# A helical minibinder against an anti-sigma factor antagonist

The binder covers a largely helical surface on an anti-sigma factor antagonist from Cyanophyceae. Leucine, valine, isoleucine and methionine make the middle of this surface nonpolar, while serine, glutamine and arginine line its edges.

Target sequence: MSVVVSTFQPMVIQPPETLDVSTAPVFQADLMAAIAASSADIWVDMAEVTSLDSAGLMALVTGLTRAQSLNREFYLCNVSSSARIVFELTQLDRIFAFKEESLPAKPLAA

Starting binder, 94 residues: NELLKDAKKFVKIFETLVKNMKEKLEEYISEDDSSDKIKFLHDLISVYYEKLLDYENKLESMLSDDKEIKKVISKIKKFKKELRSIIKEARKNL

Structure prediction before any mutation:
Amino acid sequence: MSVVVSTFQPMVIQPPETLDVSTAPVFQADLMAAIAASSADIWVDMAEVTSLDSAGLMALVTGLTRAQSLNREFYLCNVSSSARIVFELTQLDRIFAFKEESLPAKPLAA
Amino acid sequence: NELLKDAKKFVKIFETLVKNMKEKLEEYISEDDSSDKIKFLHDLISVYYEKLLDYENKLESMLSDDKEIKKVISKIKKFKKELRSIIKEARKNL
């Protein structure tokens, strides 16, 4: 019996424009709920993110941790050059998988 | 147990990062005009420390003799010590 793969369409979640201490707790909760609600791989669409601090980064690491504990892929896509610098400064570019491809704009958390 | 699975993965992710973060901090300290980089790394490491502490407290509250739980707690304690040293070094240069 084949396991039914429900991941032909990835789960896409979009952080707010500023992903920082003021927004990270809500985003993290939404991300964790979305991961729990689906068996799909997770794609975080960073296209709108222009400001990112250590709390925002930790929300992303928390999602990565949960995805890995469930053996699901976790991708960051559409990461701006300014946001890329933040990942490089903190060495988090070494643990995240980045996709340069555009994703369908289908928010799963709506 | 989801808590144990998450804690194990968080610790494993951090094992990958800690040496790189220490080396990067030392690089930034030696650079001119790098205080923003040092502050950002300091803040991230501080949030990592707090998350490790949260996992440690939750795991210890289980009062379990499970060897895997004890192994993860031991790793967390070791990383917390290493992170405290890195945080102190970063603060000296802020």
């Amino acid at each position: 019996m084949s396991v039914v793969v429900s991941t032909f369409q990835p789960m896409v979640i979009q952080p707010p424009e500023t992903l920082d201490v003021s927004t990270a707790p809500v985003f993290q909760a939404d991300l964790m709920a979305a991961i729990a609600a689906s068996s799909a791989d997770i794609w975080v669409d960073m296209a709108e993110v222009t400001s990112l601090d250590s709390a925002g980064l930790m929300a992303l690491v928390t999602g990565l941790t949960r995805a890995q504990s469930l053996n699901r892929e976790f991708y960051l896509c559409n990461v701006s050059s300014s946001a890329r610098i933040v990942f490089e400064l903190t060495q988090l570019d070494r643990i995240f998988a980045f996709k340069e491809e555009s994703l369908p704009a289908k928010p799963l958390a709506a | 147990n989801e808590l144990l699975k998450d804690a194990k993965k968080f610790v494993k992710i951090f094992e990958t990062l800690v040496k790189n973060m220490k080396e990067k901090l030392e690089e930034y300290i030696s650079e001119d005009d790098s205080s923003d980089k040092i502050k950002f790394l300091h803040d991230l490491i501080s949030v990592y420390y707090e998350k490790l502490l949260d996992y440690e407290n939750k795991l210890e509250s289980m009062l379990s003799d499970d060897k895997e739980i004890k192994k993860v707690i031991s790793k967390i304690k070791k990383f917390k010590k290493e992170l405290r040293s890195i945080i102190k070094e970063a603060r000296k240069n802020l």

Binder helix 1 runs from target R66 and S69 at one edge to target L89 and Q91 at the other. Helix 2 lies alongside it, over target S54, L57, M58 and T90. All structures and all effects on binding are computed rather than measured. Each mutant is made from, and compared with, the best design so far, called the parent. Residues belong to the binder unless assigned to the target.

## Helix 1 and the edges of the site

The first mutant changes E to Q at position 2 and Y to L at position 28, and the predicted consequence is stronger binding. E2 only grazes target R66, whereas Q2 rests against it and hydrogen-bonds to target S69. At the other end of the helix, L28 gives up the tyrosine's hydrogen bond to the backbone of target L89 and most of its packing there. K24 gains contact with that leucine, and Y48 loses target V61. The new polar contact may outweigh the losses, although neither change is tested alone. Both are carried forward.

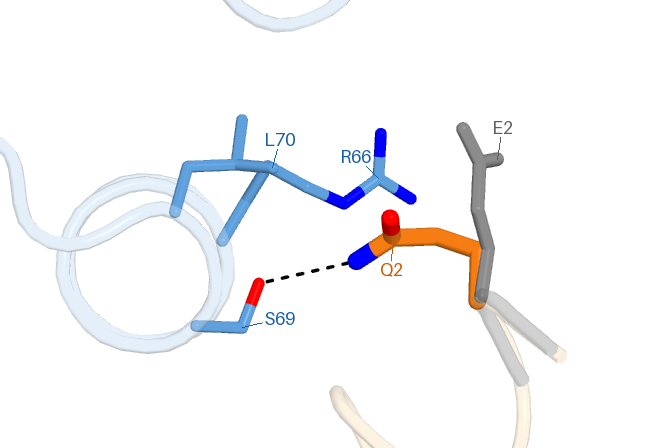
E to Q at position 2 beside target R66, S69 and L70, with the old side chain gray, the new one orange and target residues blue. Each close-up shows one of several predicted models, with close polar atoms joined by dashes; the discussion ignores those that don't recur across predictions.

With D to G at position 6, the modelled complex holds together far less tightly than the parent's. D6 forms a salt bridge with target R66 and a hydrogen bond with target S69. Glycine makes neither and merely brushes target T65, and Q2 also loses its hydrogen bond. The aspartate appears to anchor this edge, and glycine's flexibility may add to the cost.

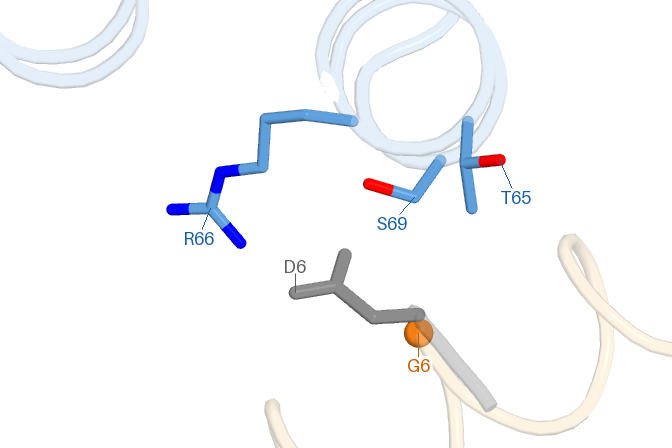
D to G at position 6, with target T65, R66 and S69.

## The nonpolar middle and its borders

For I to L at position 13 with K to Y at position 51, the computed verdict is strongly destabilizing for binding. L13 keeps target L64 and I95 but loses target T65, while Y51 lies against target M58 as the lysine does. F10 also loses target M58 and V61, and F40 loses target D53. Leucine's different branching may disturb the neighboring packing, but the tyrosine could also be responsible.

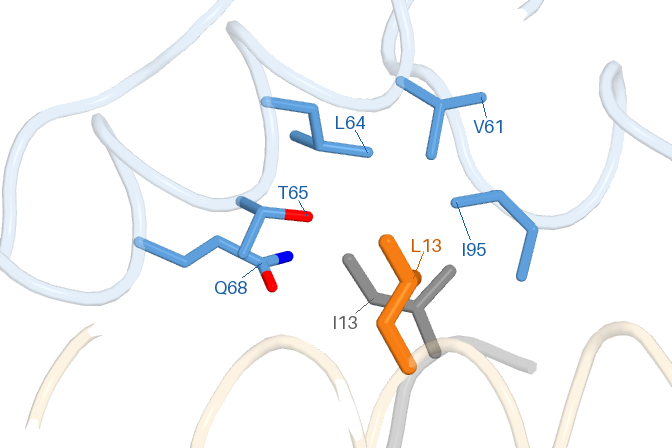
I to L at position 13 among target V61, L64, T65, Q68 and I95.

Changing F to Y at position 40 is expected to make little difference to binding. Either ring sits against target D53, L57, V86, L89 and T90, and the added hydroxyl hydrogen-bonds to the backbone of target L52. A polar group must shed water to form such a bond, which may cancel the gain. The parent keeps F40.

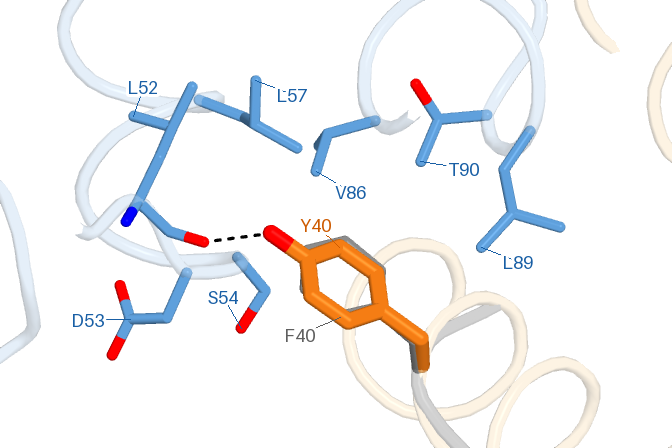
F to Y at position 40, with target L52, D53, L57, V86, L89 and T90.

A mutant combining D to Q at position 6, I to V at position 13, F to Y at position 40 and Y to H at position 55 is predicted to bind far less tightly than the parent. Q6 hydrogen-bonds to target T65 and the backbone of target R66 but cannot form the salt bridge, and Q2 loses its contacts. The shorter V13 reaches target T65 but no longer target L64 or I95. Y40 repeats its backbone bond, and H55 loses a marginal contact with target T65. Since Y40 is neutral alone, positions 6 and 13 are the likelier causes. A new salt bridge from E23 to target R94 does not compensate.

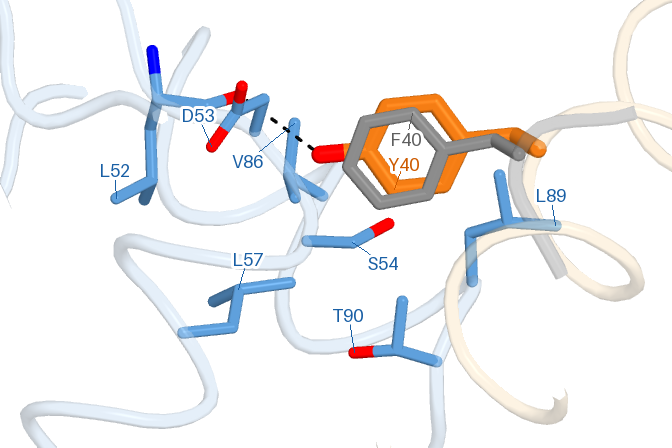
F to Y at position 40 in the combined mutant, near target L52, L57, V86 and T90.

## Around target Q91, S54 and M58

The predicted consequence of N to A at position 20 is stronger binding. Asparagine contacts target Q91, while alanine contacts both target Q91 and R94, and neighboring M21 now reaches the glutamine too. Alanine favors helices more than asparagine does, so it may steady this stretch of helix 1 against the target. This mutant becomes the parent.

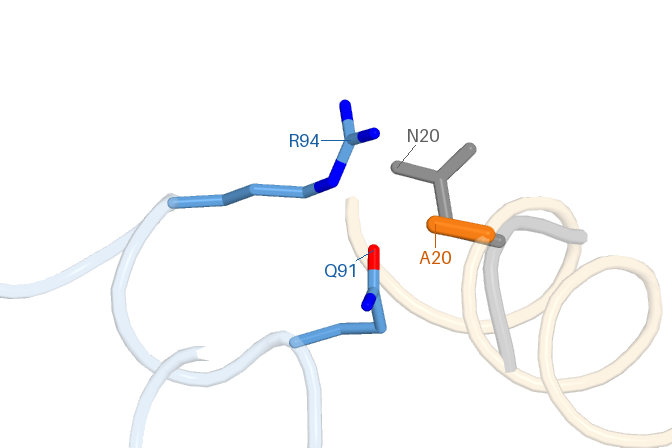
N to A at position 20 beside target Q91 and R94.

With V to L at position 47 and L to D at position 53, the modelled complex is about as tight as the parent's. V47 touches target M58, and the longer leucine also reaches target S54 and A55. The backbones of F40 and L44 gain hydrogen bonds to that serine. Binder position 53 has no steady target contact in either form. The extra contacts bring no evident benefit, and neither change is kept.

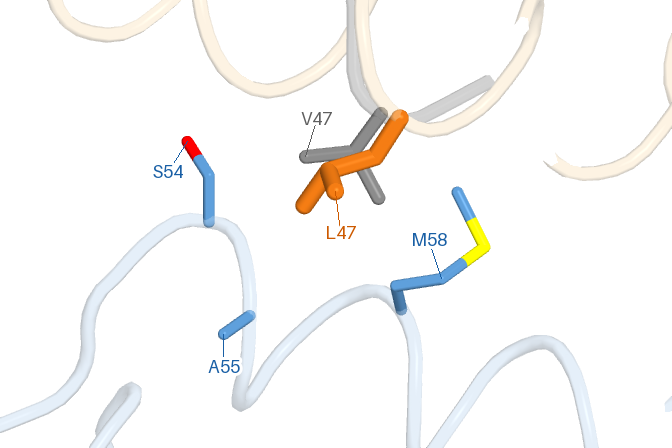
V to L at position 47, with target S54, A55 and M58.

The next mutant changes Q to M at position 2, D to S at position 6, L to F at position 17 and Y to R at position 48, and is computed to destabilize binding severely. It cannot be placed reliably on the target, so its contacts are unknown. It removes the parent's polar partners for target R66 and S69, enlarges the side chain facing target I95, and puts a charge where tyrosine meets target M58. Any of these could contribute.

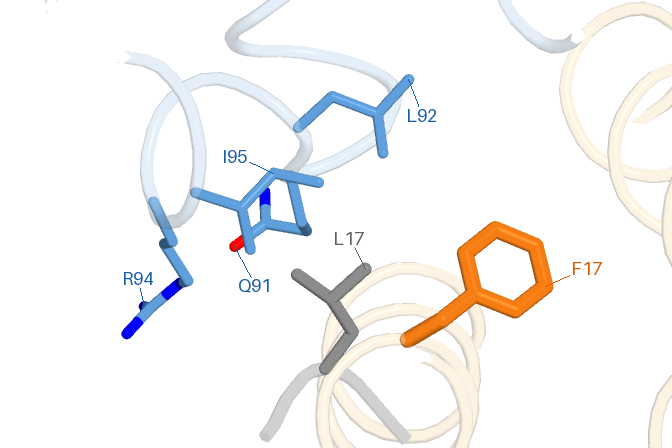
L to F at position 17, with the mutant laid onto the parent's pose near target Q91, L92, R94 and I95.

## Outlying positions and the two contact helices

Changing K to P at position 67 probably leaves predicted binding as it is. Neither residue makes steady contact with the target from this site in helix 3, which may explain why even proline is tolerated. The parent keeps K67.

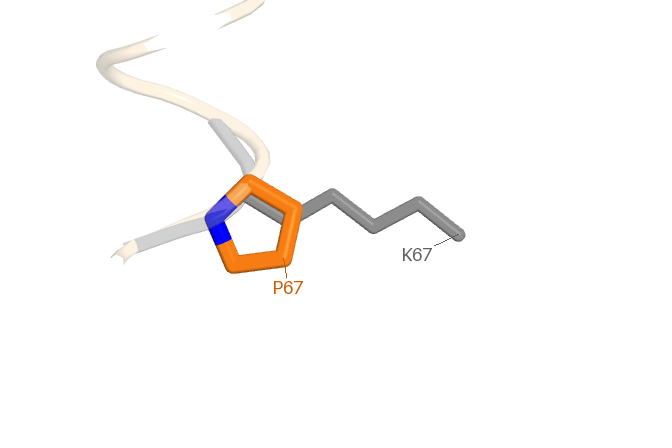
K to P at position 67, with no target residue close enough to draw.

The mutant with V to L at position 47 alone is expected to bind about as tightly as the parent. Leucine again adds target S54 and A55 to its contacts, and the backbone hydrogen bonds to target S54 return. A larger contact area evidently need not improve a design, and the parent is unchanged.

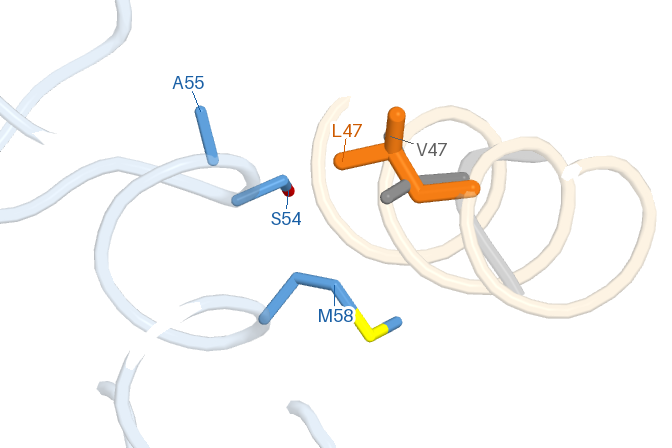
V to L at position 47 as a single change, beside target S54, A55 and M58.

Combining D to Q at position 6, K to N at position 9, A to H at position 20 and V to L at position 47 greatly weakens predicted binding. Q6 still lies against target R66 but loses the salt bridge and the hydrogen bond to target S69. N9 keeps target S69 but not Q68, and I13 loses target I95. H20 retains alanine's partners, and L47 reaches target S54 and M58. Loss of the aspartate is a plausible cause, given the glycine result, though the other changes may contribute.

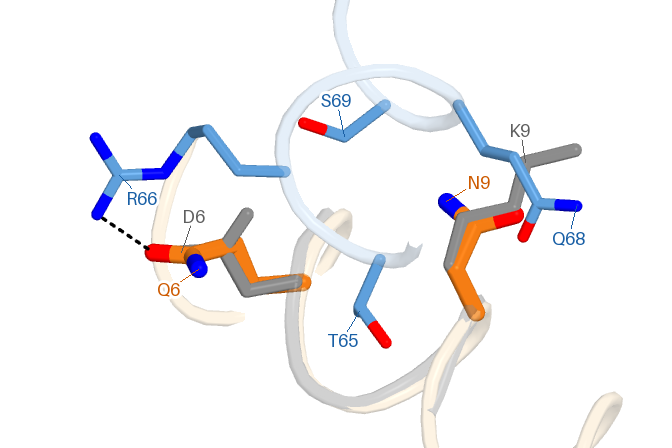
K to N at position 9 and D to Q at position 6, with target T65, R66, Q68 and S69.

With K to L at position 9, L to Y at position 17, F to Y at position 40 and V to Y at position 47, the modelled complex is far weaker than the parent's. L9 adds target T65, and Y47 adds target S54 and A55. Y17 leaves target I95 for target T90, Q91 and L92, hydrogen-bonding to the threonine's backbone. Y40 bonds to the backbone of target L52 but loses target D53 and L57, while L44 loses target L92. The added bulk may keep the helices from seating properly, but no single change can be blamed.

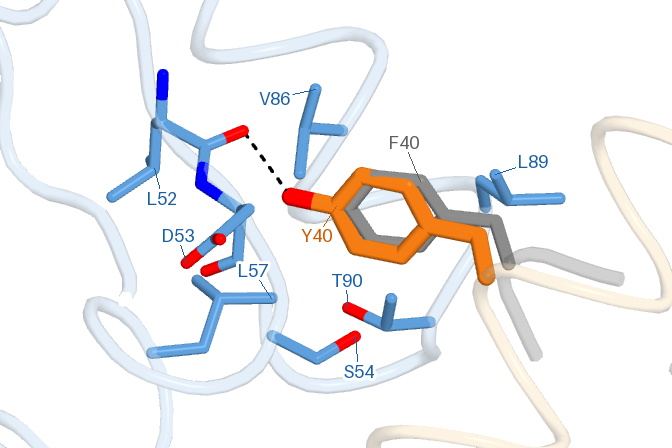
F to Y at position 40 in this mutant, with target L52, D53, L57, V86, L89 and T90.

For K to R at position 9, F to Y at position 10, K to F at position 24 and Y to K at position 48, the computed verdict is a large loss of binding. No reliable arrangement of the complex emerges. In the parent, K9 meets target Q68 and S69, K24 meets target L89 and Q91, and F10 and Y48 together cover target M58 and V61. A hydroxyl and a charge may suit that last, nonpolar patch poorly, but there are no new contacts to confirm this.

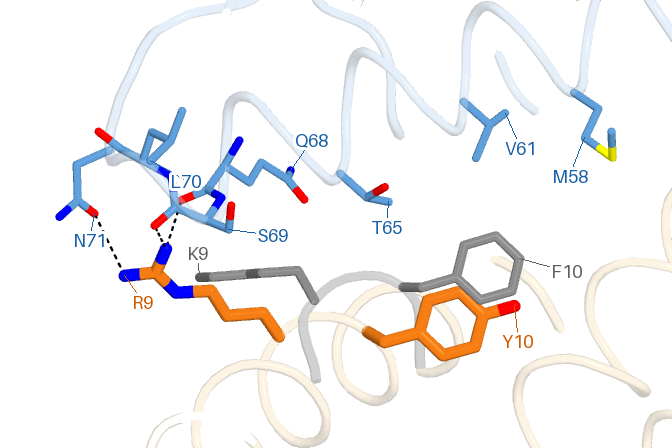
K to R at position 9 and F to Y at position 10, near target M58, V61, T65, Q68 and S69.

Changing K to E at position 58 probably has little effect on predicted binding. This helix 2 position has no lasting contact with the target before or after, so the charge reversal presumably goes unfelt. The change is not kept.

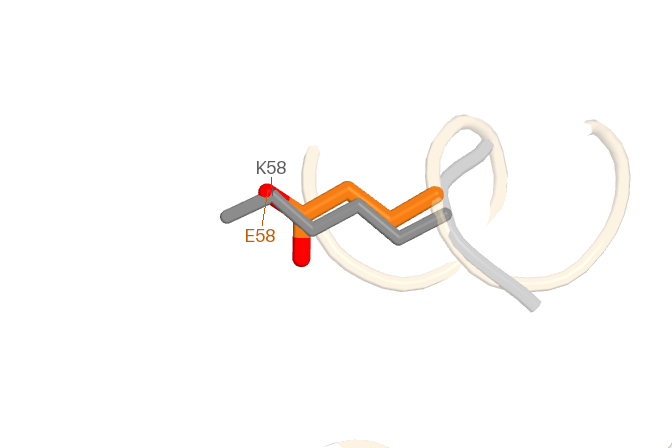
K to E at binder position 58, with no target residue near enough to show.

## From target M58 to the R94 edge

A mutant with K to A at position 9, L to V at position 44, V to L at position 47 and Y to L at position 48 is predicted to bind more tightly than the parent. A9 keeps target Q68 and S69 and adds target T65. V44 keeps target S54 and T90 but loses target L92. L47 spans target S54 and M58, and L48 maintains contact with the methionine.

The surrounding packing shifts as well. F10 trades target M58 for T65, L17 gains target Q91, L41 gains target T90, and I13 loses target L64 and T65. Smaller side chains at positions 9, 44 and 48 may let the helices settle into a better fit. L47 is neutral alone, and the others are not isolated, so the credit belongs to the set. All four pass into the new parent.

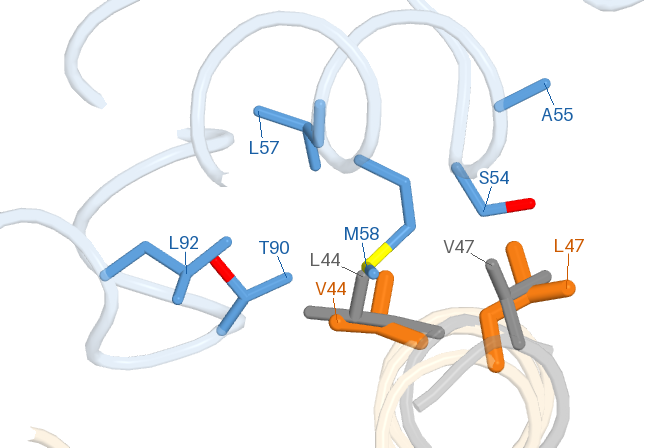
L to V at position 44 and V to L at position 47, with target S54, A55, L57, M58, T90 and L92.

The predicted consequence of A to E at position 20 is preserved binding. Glutamate keeps the contacts with target Q91 and R94 and adds a salt bridge to the arginine. At this edge, competition from water may leave the ion pair worth little. Glutamate, like alanine, suits a helix, which may matter more here than size. The parent keeps A20.

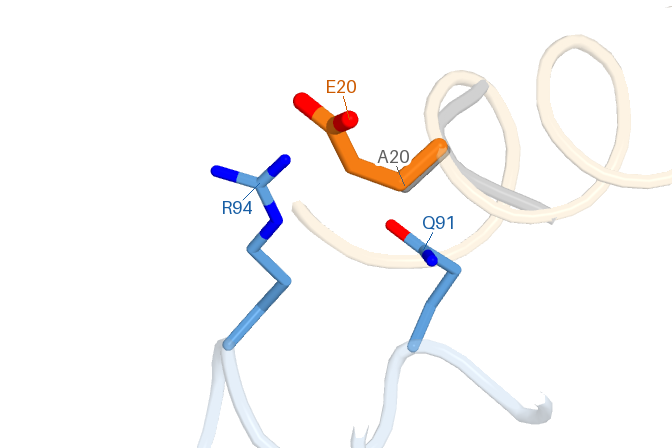
A to E at position 20 beside target Q91 and R94.

## The interface as a whole

The best design carries Q2, A9, A20, L28, V44, L47 and L48. It is predicted to bind far better than the starting binder, and its interface is modelled with confidence.

Final sequence: NQLLKDAKAFVKIFETLVKAMKEKLEELISEDDSSDKIKFLHDVISLLYEKLLDYENKLESMLSDDKEIKKVISKIKKFKKELRSIIKEARKNL

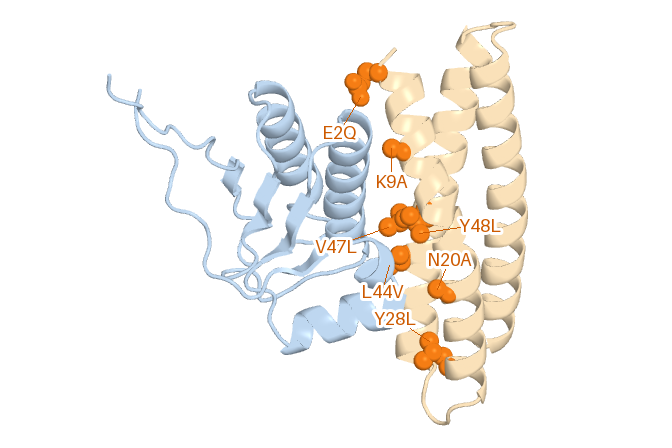
The final complex, with the target pale blue, the binder pale orange and side chains that differ from the start as orange spheres.

At the edge formed by target R66 and S69, the predictions favor aspartate at position 6, accompanied by glutamine at position 2. Every mutant lacking D6 fares far worse, although only glycine is tested alone. Opposite target Q91 and R94, they favor a helix-forming residue at position 20, with alanine and glutamate about equal.

Across the middle, the predictions favor nonpolar side chains: F10, I13 and L17 on helix 1, an aromatic ring at position 40, and aliphatic residues at positions 44, 47 and 48 in combination with a small residue at position 9. They caution against replacing I13, placing an aromatic ring at position 17 or putting a positive charge at position 48, though each warning rests on combined changes. They also offer little reward for simply adding a hydrogen bond at position 40, adding a salt bridge at position 20, or altering residues away from the target.